# Nanobody variants against an Xre/MbcA/ParS-like antitoxin

The target was an antitoxin Xre/MbcA/ParS-like toxin-binding domain-containing protein from Idiomarinaceae.

Target sequence: MHHEHYIPKTAQQPLKLTLKQKLGLPEDYPAMGDAIVQGFTFGVVASLAHETELSETEILNALNLPDRNKVQKRKRRRFTRVESNRIYALIEAIEASESLFEGKVCAAINWLKKPCKRLGGRSPIENLNSFFEFQQVISVIHRLEYGVFN

Starting nanobody, numbered sequentially: QVQLVESGGGLVQAGGSLRLSCAASGFDVDDYIMGWYRQAPGKQRELVAAISTFGITVYGDSVKGRFTISRGNAKNTVYLQMNSLSVEDTAVYYCARLYFFRGGGGTEEDVDYWGQGTQVTVSS

Modelled complex:
Amino acid sequence: MHHEHYIPKTAQQPLKLTLKQKLGLPEDYPAMGDAIVQGFTFGVVASLAHETELSETEILNALNLPDRNKVQKRKRRRFTRVESNRIYALIEAIEASESLFEGKVCAAINWLKKPCKRLGGRSPIENLNSFFEFQQVISVIHRLEYGVFN
Amino acid sequence: QVQLVESGGGLVQAGGSLRLSCAASGFDVDDYIMGWYRQAPGKQRELVAAISTFGITVYGDSVKGRFTISRGNAKNTVYLQMNSLSVEDTAVYYCARLYFFRGGGGTEEDVDYWGQGTQVTVSS
């Protein structure tokens, strides 16, 4: 007993920051809700593009979002609550799918872009514009994690 | 065109205070993650402080409780208030616009644009 009392060594990997943490978004549920109501800035889209290697245009198109010029002309220069929920849904889908690929964002993004039979032949990233669609994407991810493909 | 211009650096005695300013042009500082980095002689550039678009802040371990990052509401400016300075705080300080917020240990890969830097020298 020369070392720690606790379970060791494989559990002591450095804590990996979540995408929400990297983006400086609130981590607790009520504060995130307030952030979505307040609205995300276009800078969140820029950061997502950088992290995922998706273009800003790809993100805007997938989520049916206004471009930078339209957002910057708004009084508050922010996405609406509905638009911010779509951005949030993308963030959640990326984080959820990372677990399928051992935390590899690039592989997760590739999966999110591919046609998916369980989503009617549409890609997961095309299915984030409503709560119902988002739930279907999360359900597919959970099924894959559970190994339902026996 | 994005520009970040630091000011407020200089020579200060140990135990003293300085306030650094970063004037931004080409974008609104409220829309992006903003931060301060520093590079002491012979060392790698390290994150000092960052502030998110929702006002969440992070600080390097060596400056927690002594330094405060903030935004100026009318001036498109980011500030770093530095209190209780010591000789170990001597460095070139850089303003930055960040893609990401990497608590305590952010790397240069997280940075979109750098300022030119301002020298802070703390004498004993």

All structures and binding outcomes described here came from computational prediction, not measurement.

## CDR2, CDR3 and the target around Gly24

Variant 1 made the nanobody changes p.Ser52Pro + p.Phe100Tyr. In CDR2, Ser52 had rested against target Gly24 and hydrogen-bonded to its backbone. In CDR3, Phe100 had touched target Lys22, Leu23, His50 and Glu51. Computed binding fell sharply from that of the starting design, the initial reference. No reliable complex emerged. Proline lacks serine's hydroxyl and constrains the backbone, which may have been the problem.

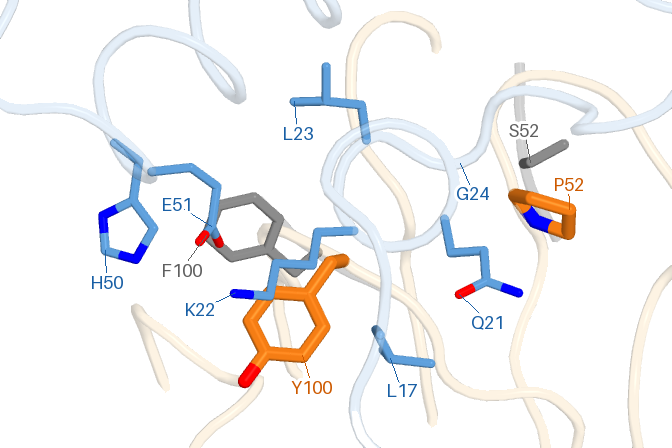
The changes p.Ser52Pro + p.Phe100Tyr near target Gly24, His50 and Glu51, with old side chains gray, new ones orange and target residues blue. In every panel, a dashed line is a polar contact in that particular model; the text goes by what most predictions agree on, which may be fewer bonds.

Variant 2, p.Ser52Gln + p.Phe54Leu, replaced the same serine and a CDR2 ring that had lain against target Leu25, Ala35, Gln38 and Phe40. Computed binding dropped steeply, and the nanobody's placement became uncertain. Glutamine may have been too long to fit beside target Gly24, or leucine too small to cover the largely nonpolar patch.

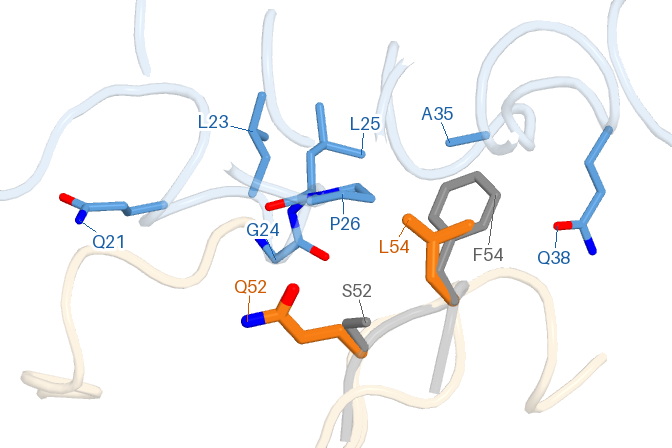
The changes p.Ser52Gln + p.Phe54Leu, overlaid on the reference pose, near target Gly24, Leu25 and Ala35.

Variant 3, p.Phe100Tyr + p.Asp110Pro, altered the ring beside target His50 and a CDR3 aspartate with no lasting target contact. Computed binding held about level, and neither change was kept. The nanobody shifted: Tyr100 only grazed target Ser47, His50 and Glu51, Pro110 found no partner, and binder Ile33 lost target Leu23. Because tyrosine seemed tolerable, Pro52 became the likelier cause of the drop in variant 1.

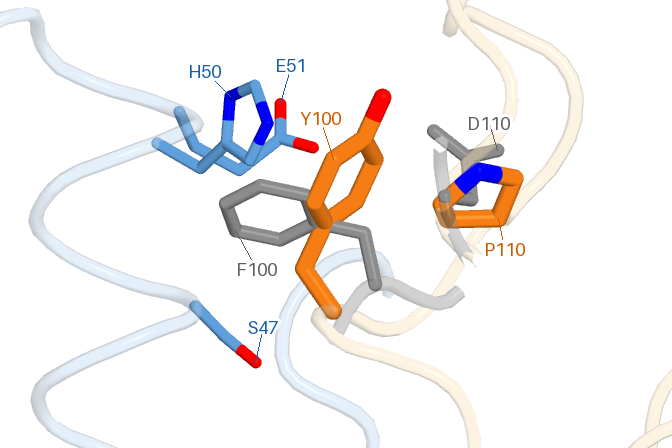
The changes p.Phe100Tyr + p.Asp110Pro, with the reference overlaid on the new pose and target Ser47, His50 and Glu51 drawn.

Variant 4 carried p.Phe101Trp + p.Gly103Tyr in CDR3. Phe101 had touched target Lys22 and Gly24, sharing a backbone-to-backbone hydrogen bond with Lys22, while Gly103 had brushed target Leu17. A large loss of computed binding followed, with no dependable pose. Extra bulk or the loss of glycine's flexibility may have disturbed the backbone pairing.

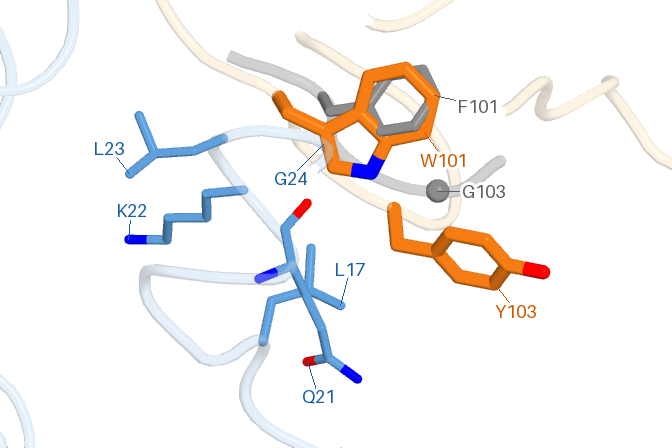
The changes p.Phe101Trp + p.Gly103Tyr, overlaid on the reference pose, near target Leu17, Lys22 and Gly24.

## The three loops and the target from Ala35 to Arg78

In variant 5, p.Tyr32Phe + p.Phe100Asn, the ring beside target His50 changed along with CDR1 Tyr32, which had covered target Gly43 and hydrogen-bonded to Arg68. Computed binding went down. Phe32 kept only the Gly43 contact. Asn100 hydrogen-bonded to target Glu51 but gave up the ring's other contacts, and binder Ile33 lost target Leu23. One polar bond probably could not replace broad aromatic packing, although the missing tyrosine hydroxyl may have contributed.

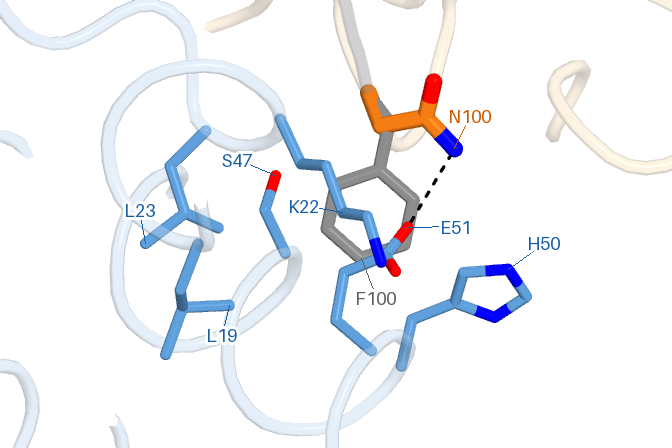
The change p.Phe100Asn among target Lys22, Leu23, His50 and Glu51.

Variant 6 was p.Asp31Glu + p.Tyr99Pro. CDR1 Asp31 had made a backbone hydrogen bond to target Thr41 and a salt bridge with Arg77. CDR3 Tyr99 had touched target His50 and bonded through its backbone to Ser47. Computed binding plunged, leaving no trustworthy structure. Proline was the likelier cause, since it has neither an aromatic ring nor a backbone amide hydrogen to donate.

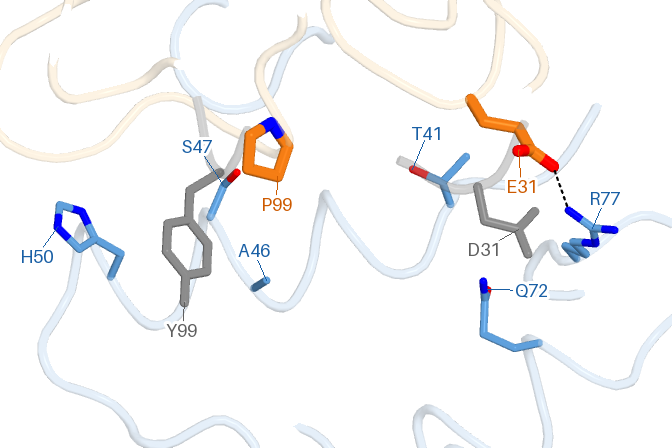
The changes p.Asp31Glu + p.Tyr99Pro with target Thr41, Ser47, His50 and Arg77.

Variant 7, p.Phe54Asp + p.Gly103Tyr, replaced the ring on target Leu25, Ala35, Gln38 and Phe40, and the glycine near target Leu17. Computed binding ended far below the reference, and the complex could not be modelled reliably. Burying a carboxylate on a nonpolar patch was probably costly, but Tyr103, shared with variant 4, was also suspect.

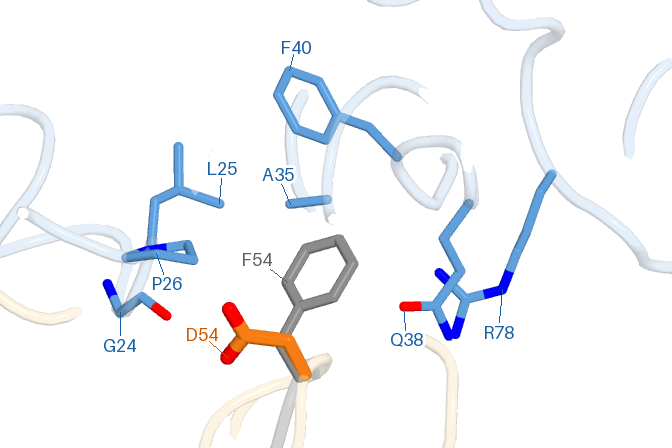
The change p.Phe54Asp, overlaid on the reference pose, near target Leu25, Ala35 and Phe40.

Variant 8 introduced p.Thr53Gln + p.Glu108Leu. CDR2 Thr53 had lightly touched target Thr41 and Arg78, and CDR3 Glu108 had no steady target partner. Computed binding went up, and this variant became the reference. Gln53 merely skimmed target Leu23, Thr41, Gly43 and Val44, and Leu108 made no lasting contact. Binder Phe54 exchanged target Gln38 for Pro26 and Val44. These contacts did not clearly explain the gain.

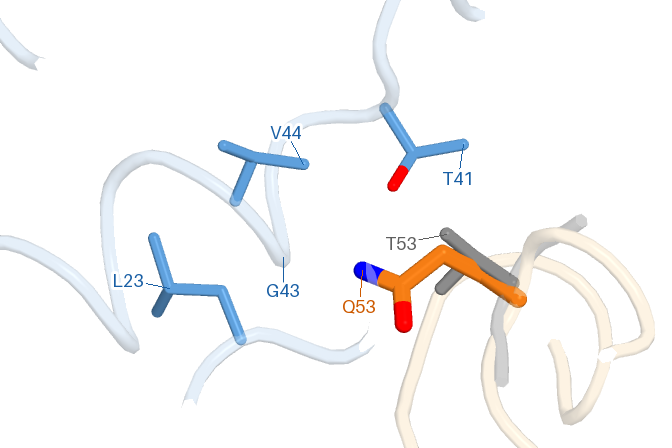
The change p.Thr53Gln near target Leu23, Thr41, Gly43 and Val44.

Variant 9, p.Asp31Glu + p.Gln53Thr, returned the lightly engaged Gln53 to threonine and lengthened Asp31, which in this reference had rested on target Thr41 and bonded to it through the backbone. Computed binding rose greatly, giving a new reference that retained Leu108.

Glu31 kept that bond and added a backbone-to-backbone bond with target Gly43 and a salt bridge with Arg68, which lost its bond to binder Tyr32. The Thr53 backbone bonded to target Arg78, binder Asp28 bonded to target Gln72, and binder Phe54 resumed its original contacts. Glutamate's extra methylene plausibly brought the charge within reach of Arg68, although its effect was not isolated.

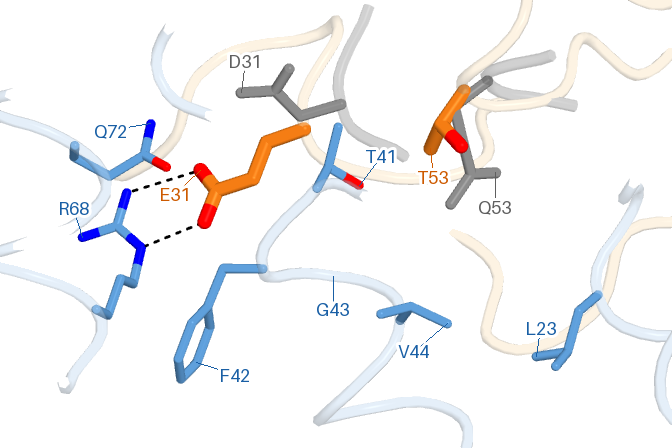
The changes p.Asp31Glu + p.Gln53Thr with target Thr41, Gly43 and Arg68.

Variant 10, p.Tyr32Arg + p.Ile33Leu, changed CDR1 residues that had sat against target Gly43 and Leu23, respectively. Computed binding was essentially unchanged, so the reference stayed. Arg32 only brushed target Gly43 and Ala46, Leu33 still met Leu23, and binder Thr53 settled against target Thr41. The ring at position 32 appeared dispensable in this setting.

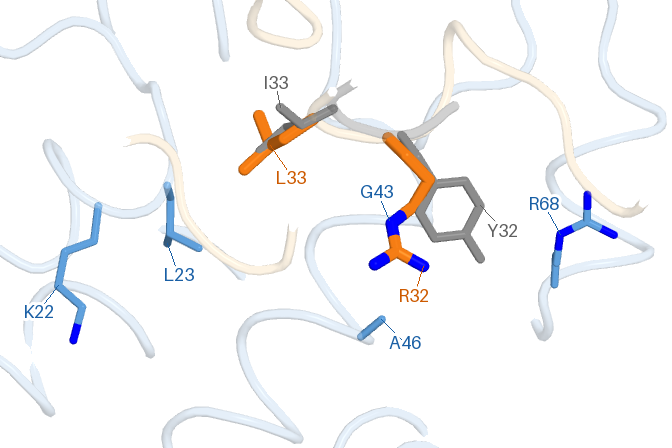
The changes p.Tyr32Arg + p.Ile33Leu near target Leu23, Gly43 and Ala46.

## Binder position 54 and the target's Pro26 patch

Variant 11 combined p.Phe54Trp + p.Phe101Leu. Phe54 had contacted target Leu25, Ala35, Gln38 and Phe40, while Phe101 had touched target Gly24 and paired backbones with Lys22. Computed binding increased, and both changes entered the reference. Trp54 lay against target Pro26, Asp34 and Ala35, and Leu101 preserved both of its predecessor's contacts. Binder Ile56 gained target Gly24, while binder Thr53 lost its bond to target Arg78. The broader indole may have suited this patch, and backbone pairing needs no ring, but neither change could be credited alone.

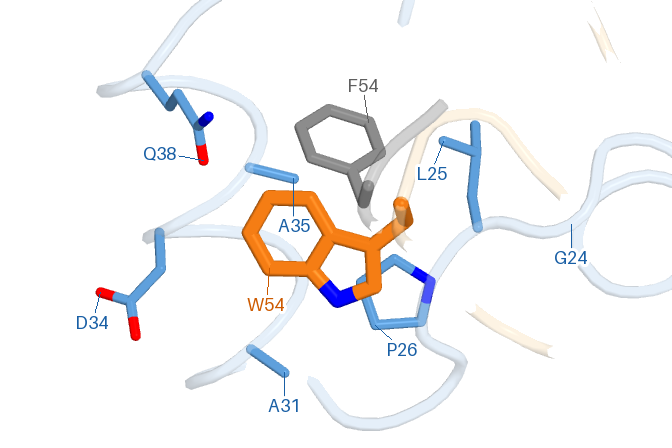
The change p.Phe54Trp beside target Pro26, Asp34 and Ala35.

Variant 12, p.Glu31Asp + p.Trp54Phe, shortened the acid paired with target Arg68 and shrank the ring on target Pro26, Asp34 and Ala35. Computed binding declined. Asp31 paired with target Arg77 instead and lacked the Gly43 bond, while Phe54 touched target Leu25, Pro26, Ala35 and Phe40. Binder Asp28 and Ile56 lost target Gln72 and Gly24, respectively. Greater reach at one or both changed positions probably mattered.

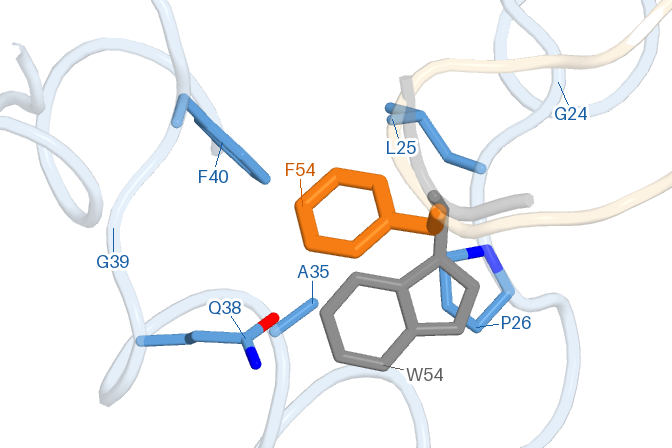
The change p.Trp54Phe beside target Leu25, Pro26, Ala35 and Phe40.

## CDR1, CDR3 and the target's basic residues

Variant 13 was p.Glu31Tyr + p.Tyr32Leu. Glu31 had bonded to target Thr41, Gly43 and Arg68, and Tyr32 had leaned on Gly43. Computed binding fell a long way. In a shifted pose, both new residues touched target Gly43, and Tyr31 also met Phe42 and kept the Thr41 bond. However, the Gly43 backbone bond vanished and the Arg68 salt bridge gave way to a hydrogen bond. The added packing probably could not make up for the missing charge.

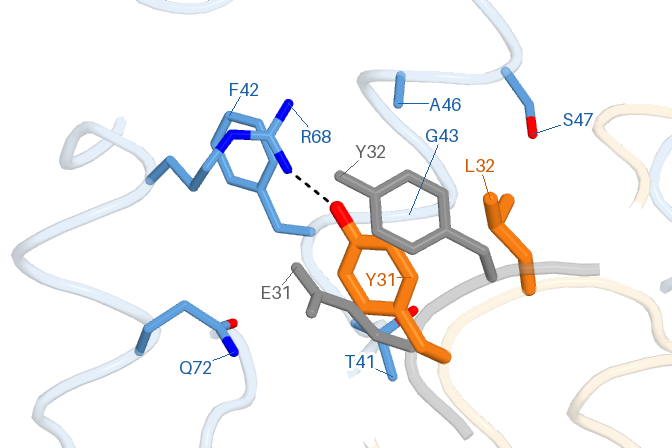
The changes p.Glu31Tyr + p.Tyr32Leu with target Phe42, Gly43 and Arg68.

Variant 14, p.Glu31Asp + p.Leu101Arg, altered the partner of target Arg68 and the leucine that had touched target Gly24 and paired backbones with Lys22. The drop in computed binding was large, and no convincing pose remained. Asp31 had allowed a defined complex before, so suspicion fell on Arg101, whose positive charge may have been repelled by target Lys22, already close to binder Arg102.

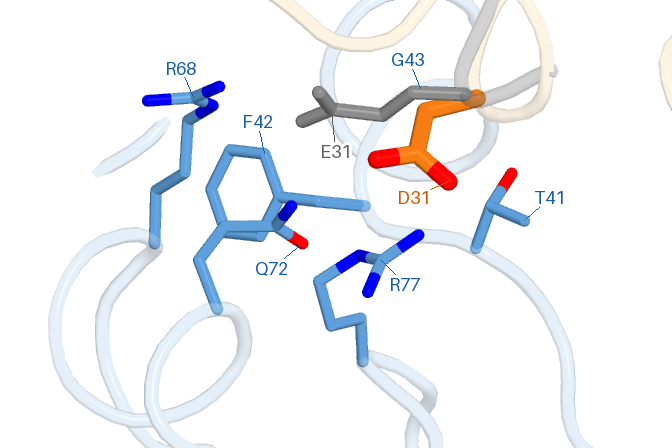
The change p.Glu31Asp, overlaid on the reference pose, near target Thr41, Arg68 and Arg77.

Variant 15 carried p.Phe27Arg + p.Tyr99Lys. CDR1 Phe27 had grazed target Arg68, and Tyr99 had spread across target Ala46, Ser47 and His50. Computed binding went down sharply. The nanobody moved, with Arg27 pressed against the like-charged target Arg77. Binder Asp28 lost target Gln72 and Arg77, while binder Glu31 gained a bridge to Arg77 but lost its bond to target Gly43. Lys99 kept the Ser47 backbone bond but packed against His50 alone. Repulsion and reduced packing may both have contributed.

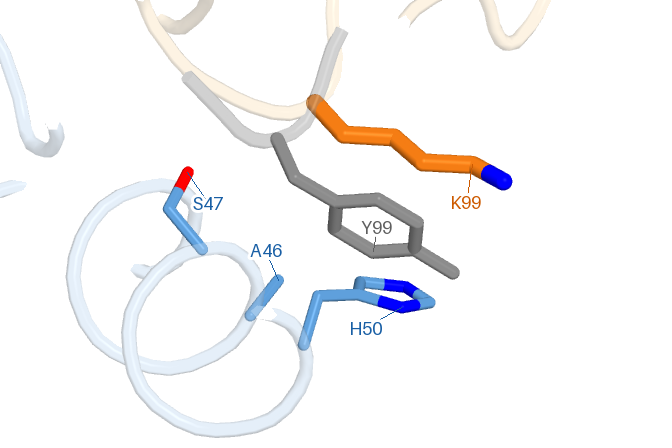
The change p.Tyr99Lys beside target Ala46, Ser47 and His50.

## The whole interface

Variant 11 was the best overall, with computed binding far above the start, from which it differed by p.Asp31Glu + p.Phe54Trp + p.Phe101Leu + p.Glu108Leu.

Final nanobody: QVQLVESGGGLVQAGGSLRLSCAASGFDVDEYIMGWYRQAPGKQRELVAAISTWGITVYGDSVKGRFTISRGNAKNTVYLQMNSLSVEDTAVYYCARLYFLRGGGGTLEDVDYWGQGTQVTVSS

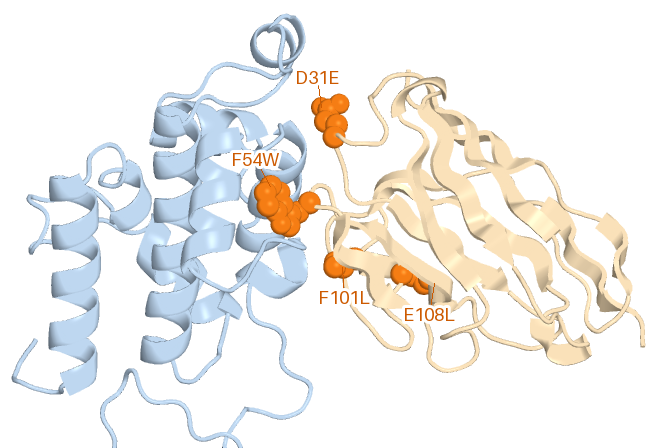
The final complex, with the target pale blue, the nanobody pale orange and side chains that differ from the start as orange spheres.

Because changes came in pairs, preferences at single positions remained inferences. In CDR1, the predictions favored acids facing the target's arginines: Asp28 for target Arg77 and the longer Glu31 for target Arg68. Binder positions 32 and 33 accepted arginine and leucine together. In CDR2, the predictions favored the small, hydrogen-bonding Ser52 against target Gly24 and a large aromatic at 54, preferably tryptophan. In CDR3, they favored aromatics at 99 and 100 around target His50, and a nonpolar residue such as leucine at 101, its backbone paired with target Lys22. Binder Leu108 had no evident interface role.

The changes to avoid, as parts of pairs that lowered computed binding, were proline at binder position 52 or 99, a longer side chain at 52, and removal of the ring at 54, 99 or 100. The same held for added bulk at 101 or 103, loss of the acid at 31, and new positive charge near target Lys22 or Arg77.